The surface this binder covered was built around an exposed β-strand, with hydrophobic side chains from neighbouring strands and helices lying beside it and several charged residues at the rim. It belonged to a sugar phosphatase of the HAD superfamily from Erysipelotrichaceae, and the sequence used may represent one domain of that protein.

Target sequence: MKTVVLDLDGTMYRGSQIIQSAKEFIDYCLENKIPFIFLTNNAMRTRAQNVKHMLDMGYSGISSEQFFNSAMAACAYAKKQYSIKRAVYLGKDGLKEAMELSSIEYDPKHPQAVFVGLNKEATYQEYSQYLAYLLKGAKLIGTNKDRILASPKGFEISLN

The starting design was a minibinder of 63 residues: MKLSAYELDVEPAEDGKRVSVKDLNSGEIMEFFISDDGEVFLLYNPDFKDLDLIVGLVKFLMN

Co-folded model of the target and the binder:
């Protein structure tokens, strides 16, 4: 199975400004029935938000199932490897959606894991709350691509 | 302007998937194997740009 994989920011657009050569490439793929998907570290937007953002700029033939991010991979890993069913997160709507896609419930009372997105500005109070979860045994799971291949537990962040 | 674009080719293999990745701008190629148990074996070019993100994508799609 072959597919084209495309980044978003700086490849398809800058902010809200379409990149014309990317538009031409997408149109070529659509005309020639070449499958393509989008892959990004940026889990700020949901799939629906990404579709709307690109359609508003003038893209066409874009659907929500074409969008993937590292948070989706991290959540699927946590679910399969550690049976994580309840967690909290530090991040935006896309990280929340990634949890939902893996059937991981947001539970601030008894989380099994803390998911951390790199693009979230966090207060001292937020960091302190999440440290308390970790001290009670919750796993810390980064949603970025770091260390996937260097370790069997590539999404886990070591505190030591 | 340079597109960040890859061609991803996932082929079934005994006890896992063989994955080939081509950077469409540079022509640089990377290959890895993901076992059915989720272990990753780097077959070619372990310093490939965005390697970890692409591996994570394939793991998500397979599981």
């Amino acid at each position: 199975m072959k597919t084209v994989v495309l980044d978003l920011d700086g490849t398809m657009y800058r902010g809200s400004q379409i990149i014309q050569s990317a538009k031409e490439f997408i149109d070529y793929c659509l005309e020639n029935k070449i499958p393509f998907i989008f892959l990004t570290n940026n889990a700020m937007r949901t799939r629906a938000q990404n579709v709307k953002h690109m359609l508003d700029m003038g893209y066409s033939g874009i659907s929500s199932e074409q969008f993937f991010n590292s948070a989706m991979a991290a959540c699927a890993y946590a679910k399969k490897q550690y049976s994580i069913k309840r967690a909290v997160y530090l991040g935006k709507d896309g990280l929340k959606e990634a949890m939902e896609l893996s059937s991981i419930e947001y539970d601030p009372k008894h989380p099994q894991a803390v998911f951390v997105g790199l693009n979230k500005e966090a207060t001292y109070q937020e960091y302190s709350q999440y440290l308390a979860y970790l001290l009670k045994g919750a796993k810390l799971i980064g949603t970025n691509k770091d260390r996937i291949l260097a370790s069997p537990k590539g999404f886990e962040i070591s505190l030591n | 302007m340079k597109l960040s674009a890859y061609e991803l080719d996932v082929e079934p293999a005994e006890d896992g998937k063989r994955v080939s990745v081509k950077d469409l701008n540079s022509g640089e190629i990377m290959e890895f194997f993901i076992s059915d148990d989720g272990e990753v074996f780097l077959l070619y070019n372990p310093d490939f740009k965005d390697l970890d993100l692409i591996v994570g994508l394939v793991k998500f799609l397979m599981n």

Every structure and every effect on binding described here was predicted by computation, and none was measured.

In the starting model, binder Y6, L8 and V10 paired backbone to backbone with target V5, T3 and M1. Just ahead of that strand, binder L3 rested against target T11, A22 and F25. The binder's helix laid L53, L57, F60 and L61 across a largely nonpolar patch that included target I37, L39, F68 and M72. Each mutant was made from the best design so far and compared with it.

The first mutant, carrying A5L and D52A, was predicted to bind worse than the starting design. Binder A5, in a loop, had only grazed target V5 and L6, while D52, on the helix, had hydrogen-bonded to the backbone of target R147 and L149 and leaned on I148. Alanine cannot make side-chain hydrogen bonds, and leucine needs more room than alanine, so either substitution could have been responsible. The mutant could not be placed reliably on the target, and both were dropped.

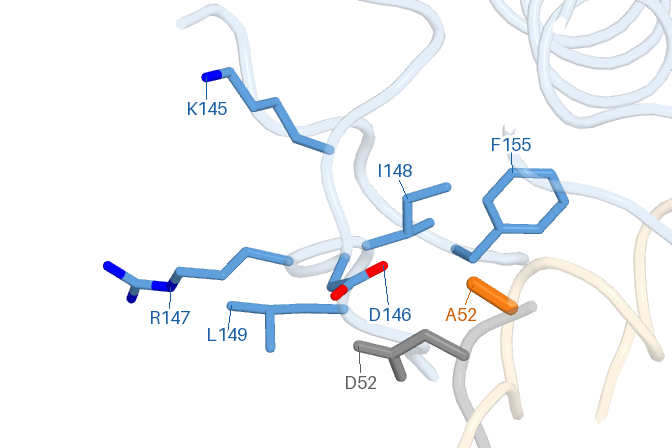
Binder D52A beside target K145 to L149 and F155, with the old side chain gray, the new one orange and target residues blue. Here and below, any dashes link polar atoms that lie close in one sampled model; the text counts only contacts that most of the models share.

F60W could be thought of as a large upgrade to predicted binding. On the binder's helix, phenylalanine had contacted target F68, M72, A73 and A76. Tryptophan kept F68, M72 and A76, gave up A73 and reached L101, suggesting that its broader ring system covered this hydrophobic patch more fully. Nearby, binder L53 picked up target F68, and binder L61 moved from target F68 to I37. The substitution was carried forward.

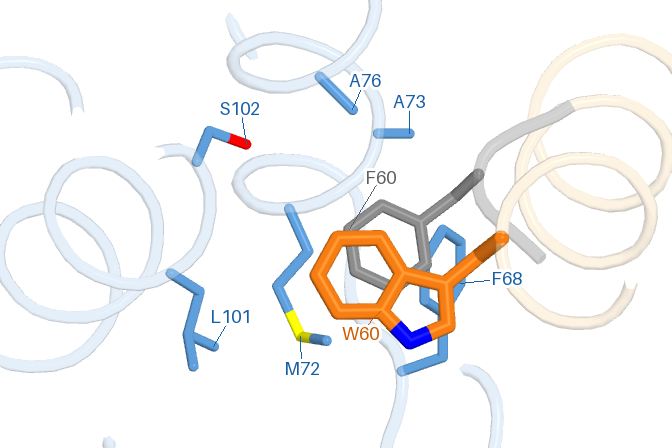
Binder F60W among target F68, M72, A73, A76 and L101.

Once W60A was in the sequence, computed affinity was far lower. A methyl group replaced the rings that had lain against target F68, M72, A76 and L101, and no dependable arrangement of the complex emerged. At this stage the interface seemed to rely heavily on that large side chain, and W60 stayed.

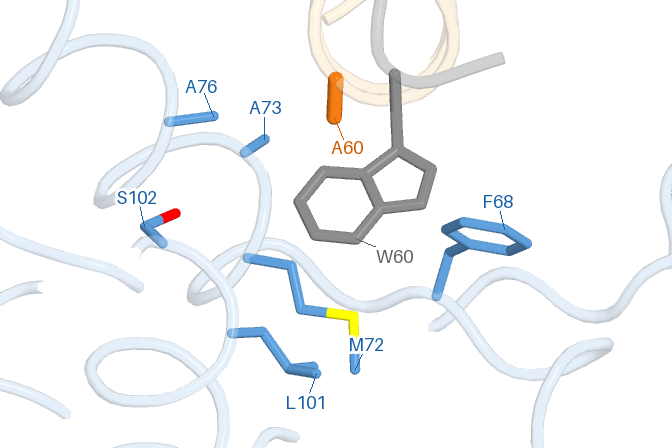
Binder W60A with target F68, M72, A73, A76 and L101.

A5W appeared detrimental to modelled binding. Where alanine had brushed target V5 and L6, tryptophan settled against target L6 and F25. However, binder L3 lost target A22 and F25, and binder S4 no longer rested on target T11. The new ring may have competed with L3 for the same surface, an example of how an added contact can come at a neighbour's expense. Alanine was retained.

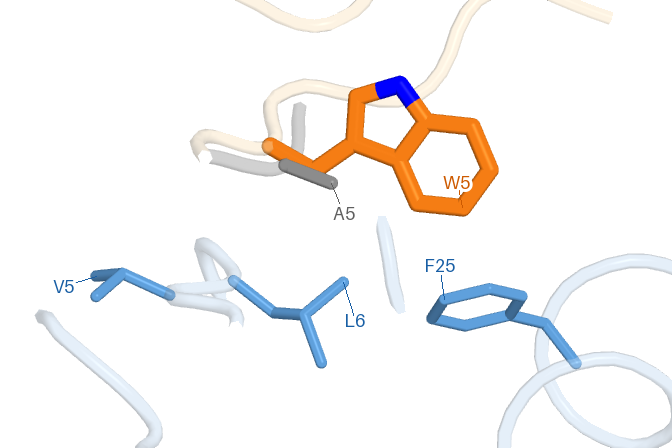
Binder A5W near target V5, L6 and F25.

W60R greatly impaired binding, according to the prediction. The contacts of tryptophan with target F68, M72, A76 and L101 gave way to a complex too uncertain to interpret. Arginine is also large, but its charged tip is costly to remove from water, and it was probably a poor match for these nonpolar partners. The mutant was set aside.

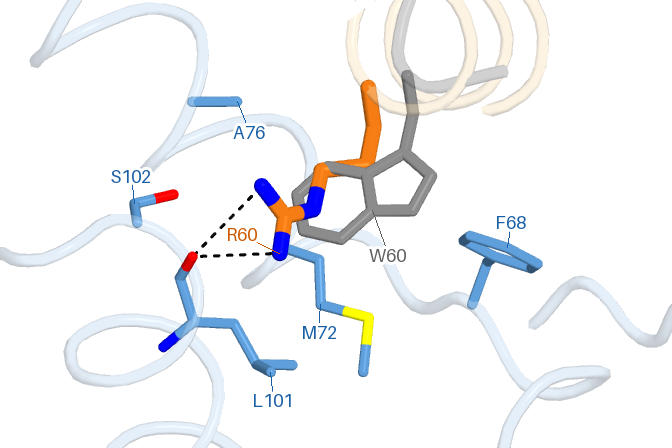
Binder W60R with target F68, M72, A76, L101 and S102.

Predicted affinity after L3F and D37K stood above that of the best design so far. At binder position 3, phenylalanine kept leucine's contacts with target T11, A22 and F25 and added L6 and S21. Binder M1 also gained target F25, although binder S4 lost its backbone hydrogen bond to target D7 and its packing against D7 and T11. Binder loop position 37 made no lasting contact as either aspartate or lysine. Better filling of the pocket by the aromatic ring was the likelier explanation, but neither substitution was tested alone, and the charge reversal could have contributed. Both were carried forward.

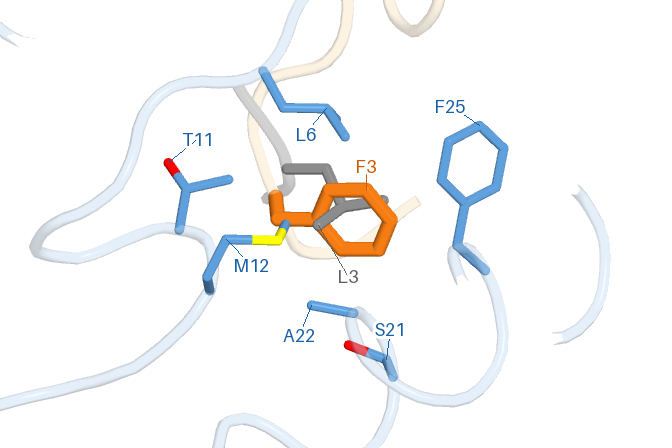
Binder L3F among target L6, T11, M12, S21, A22 and F25.

The A5E mutant was expected to bind the target far worse. Alanine had sat lightly against target V5 and L6, whereas glutamate left the binder without a trustworthy placement. A negative charge beside those hydrophobic residues, and near target D7, may have been unfavourable. Since tryptophan had also fared poorly here, as had leucine in a double mutant, limited room was a plausible common cause. A5 remained.

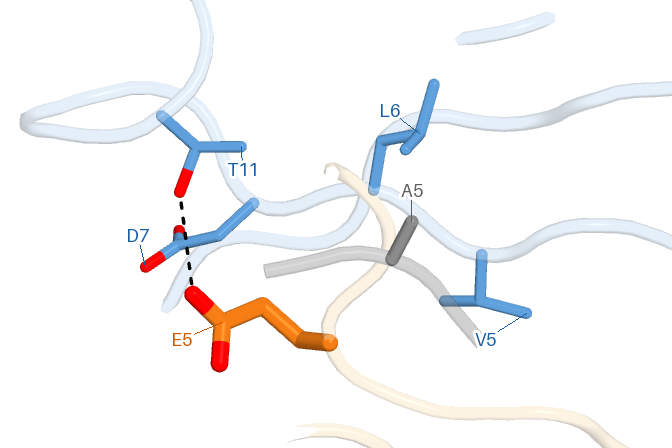
Binder A5E near target V5, L6, D7 and T11.

K59M amounted to an upgrade in computed binding. Lysine at this position on the binder's helix had found no steady partner, but methionine lay against target Y77. Its flexible, uncharged side chain suits an aromatic face, and removing a positive charge near target K80 may also have helped. The backbones of binder D36 and G38 gained hydrogen bonds to target K80 and Q81, respectively, and binder K49 formed a salt bridge with target D7. These gains apparently outweighed binder L53 leaving target F68 and binder L57 leaving target L39. M59 was kept.

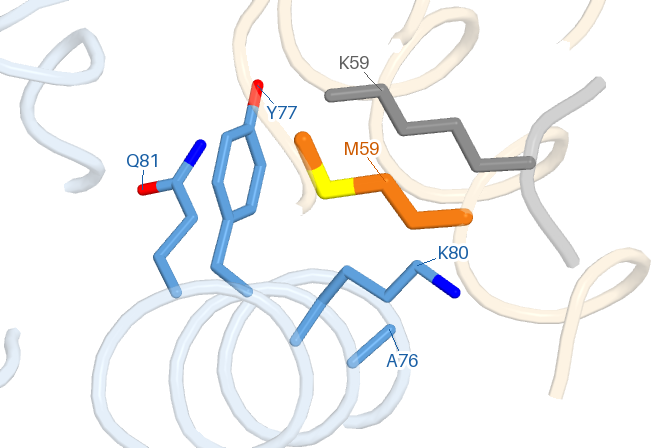
Binder K59M beside target A76, Y77, K80 and Q81.

With V10I in the sequence, predicted affinity was essentially unchanged. Isoleucine preserved the backbone hydrogen bond from this binder strand position to target M1, though it lost valine's packing against that residue. Both are β-branched and well suited to strands, so the backbone pairing may have been what mattered. The best design so far kept valine.

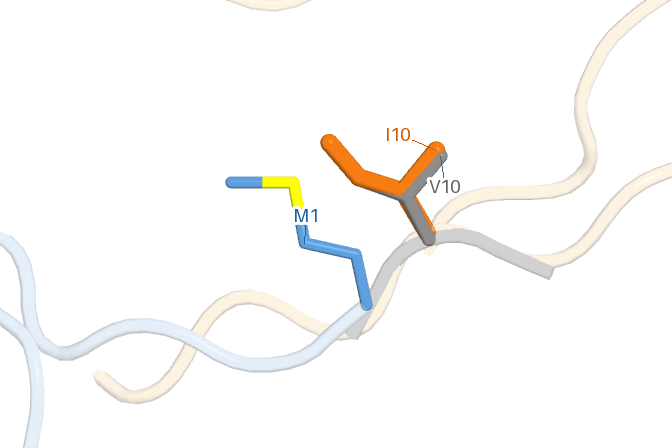
Binder V10I next to target M1.

W60A, now made in a design containing F3, K37 and M59, appeared inconsequential for modelled binding. Tryptophan had contacted target F68, M72 and A76, and alanine held only F68. Binder M59 and N63 both gained target K80, while binder L53 lost target N41. The same substitution had earlier been very costly, so the contacts acquired in between may have made the complex less dependent on one anchor. The effect of a substitution thus depended on the sequence around it. With no gain from alanine, W60 stayed.

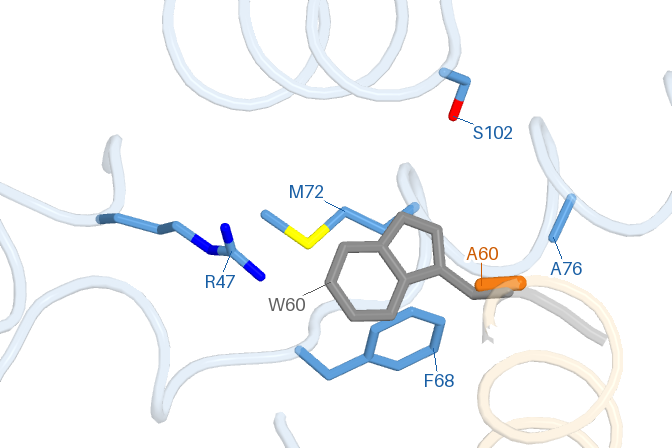
Binder W60A with target R47, F68, M72, A76 and S102.

V55Y was predicted to impair binding. Valine, on the binder's helix, had made only glancing contact with target F155, and the larger tyrosine found no stable partner. Binder S4 regained hydrogen bonds to target D7, but binder L8 lost its packing against target T3, and the bonds from binder D36 and G38 to target K80 and Q81 disappeared. Accommodating the ring may have disturbed these other parts of the interface, and it was not adopted.

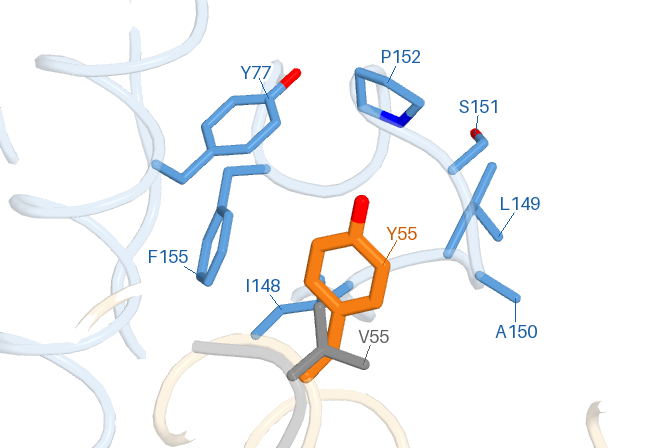
Binder V55Y near target Y77, I148 to P152 and F155.

Computed affinity after L8Y fell far below that of the best design so far. Binder L8 had done two jobs, pairing its backbone with target T3 and fitting its side chain against target T3 and V5. With tyrosine, the model settled on no convincing binding geometry. A longer, rigid side chain with a polar tip probably fitted poorly here and may have disrupted the strand pairing. Leucine was retained.

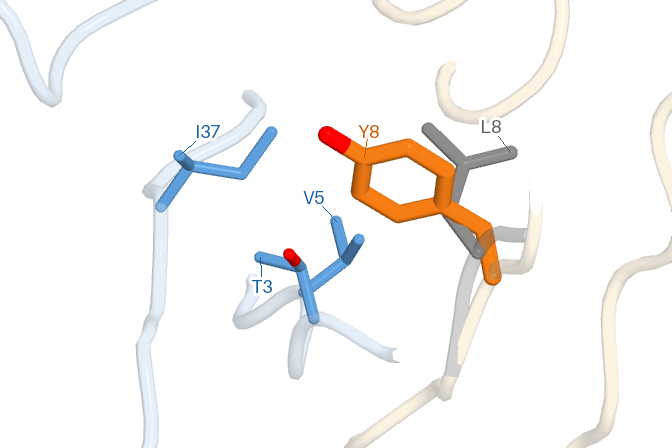
Binder L8Y beside target T3, V5 and I37.

The mutant combining M1Q and G56A bound worse in the prediction. Binder M1 had skimmed target F25, and glutamine made no persistent contact. Binder G56 had lain just within reach of target F68, A73 and A76; alanine pressed on F68, and the binder shifted on the target. Binder S4 gained a hydrogen bond to target D7, and binder D52 gained contacts with target R147 and I148, but binder F3 lost target S21 and the backbone bonds to target K80 and Q81 were broken. Even a methyl group can wedge a closely fitted helix outward, although the effect of M1Q could not be separated. Neither substitution was kept.

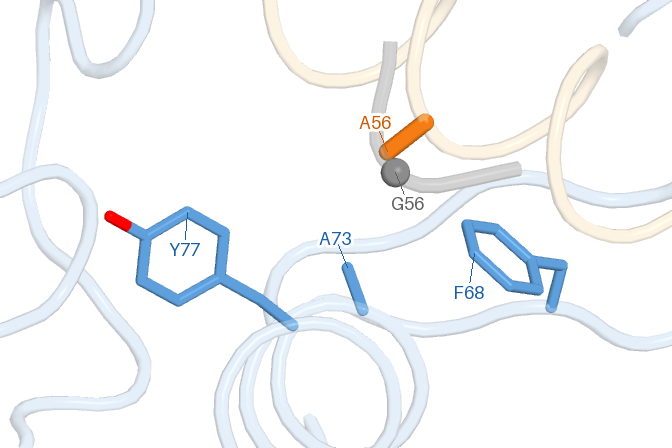
Binder G56A with target F68, A73 and Y77.

E7Q was best regarded as neutral for predicted binding. Glutamate on the binder's strand had lightly touched target K2 and T3, and glutamine did the same while also brushing V4. Binder D9 gained a salt bridge with target K2, perhaps compensating for the charge removed, and binder L53 regained target F68. The design continued with E7.

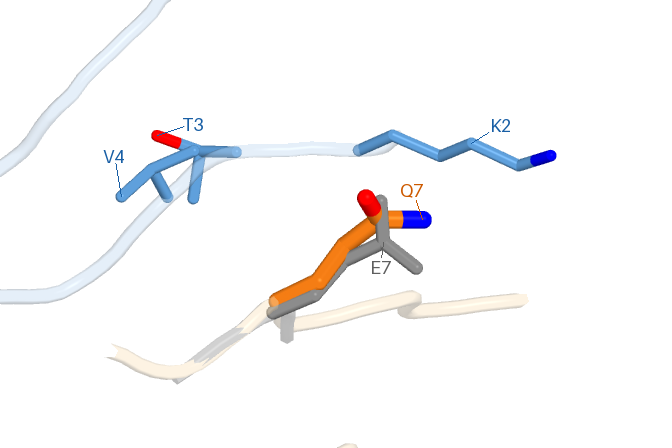
Binder E7Q alongside target K2, T3 and V4.

Once D15N was introduced, expected affinity stayed about the same. This binder loop position lay away from the target, and neither aspartate nor asparagine engaged it. Contacts from binder L53 to target N41 and from binder M62 to target K80 were lost, with no evident cost or local explanation. The substitution was left out.

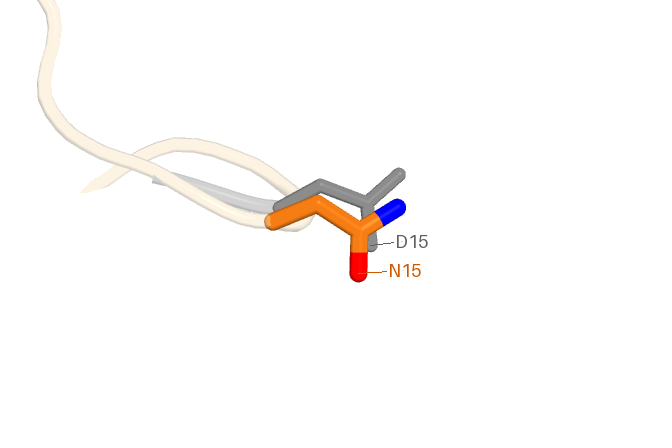
Binder D15N, with no target residue close enough to be drawn.

D52S appeared to matter little to computed binding. By now binder D52 rested on target I148 without the hydrogen bonds it had made in the starting design. Serine kept I148, added target D146 and made a backbone hydrogen bond to target Y77, while binder F41 and M59 gained target G154 and K80, respectively. A small polar residue was evidently tolerated, but the extra contacts brought no clear advantage, and aspartate stayed.

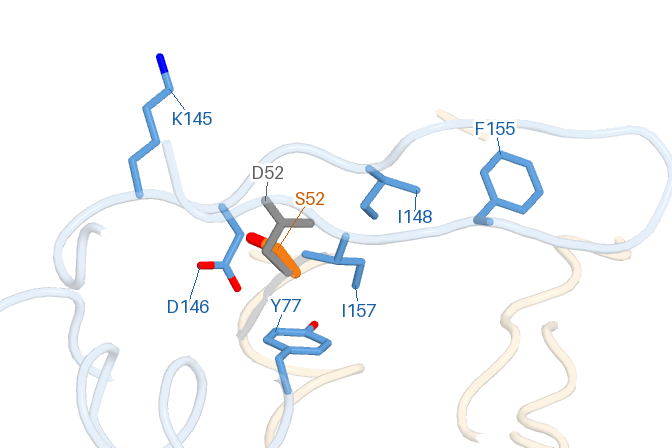
Binder D52S among target Y77, K145, D146, I148 and F155.

G38E weakened binding in the model. The backbone of binder G38 had hydrogen-bonded to target Q81, whereas glutamate formed a salt bridge with target K80. Binder D36 lost its own bond to K80, binder K49 lost its salt bridge with target D7, and binder L53 left target N41. Although binder L53, L57 and L61 gained hydrophobic contacts, the exchange seemed unprofitable, perhaps because a salt bridge at the rim must compete with water. Glycine was retained.

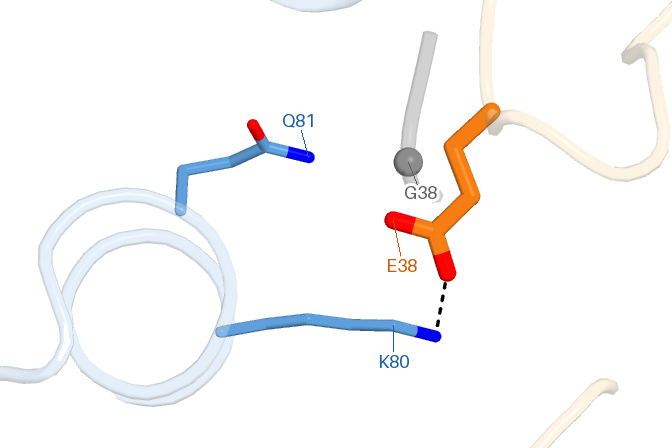
Binder G38E beside target K80 and Q81.

The best design overall carried L3F, D37K, K59M and F60W. It had a confidently modelled interface and was predicted to bind far better than the starting design.

Final sequence: MKFSAYELDVEPAEDGKRVSVKDLNSGEIMEFFISDKGEVFLLYNPDFKDLDLIVGLVMWLMN

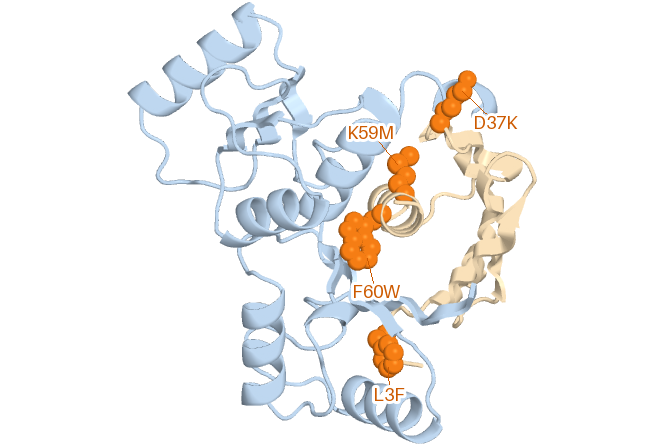
The whole final complex, with the target pale blue, the binder pale orange and the side chains that differ from the start shown as orange spheres.

Against this target, the predictions favoured a binder that paired its strand at Y6, L8 and V10 with target V5, T3 and M1 and supported that pairing with well-fitted hydrophobic side chains. Binder position 8 favoured leucine over tyrosine, while position 10 accepted valine or isoleucine. Phenylalanine at binder position 3, introduced together with K37, filled the pocket around target L6, A22 and F25. On the binder's helix, L53 and L57 covered target L39, I37 and F68, methionine at 59 suited target Y77, and tryptophan at 60 suited target F68, M72 and A76, although alanine was tolerated there once the rest of the interface had developed.

At the rim, the favoured design kept backbone hydrogen bonds from binder D36 and G38 to target K80 and Q81, and salt bridges from binder K49 and D50 to target D7 and K145. Modest polar substitutions at binder positions 7, 15 and 52 made little difference. The predictions argued against bulk or negative charge at binder position 5, tyrosine at 8 or 55, glutamate at 38, arginine at 60 and, less certainly, enlarging the glycine at 56.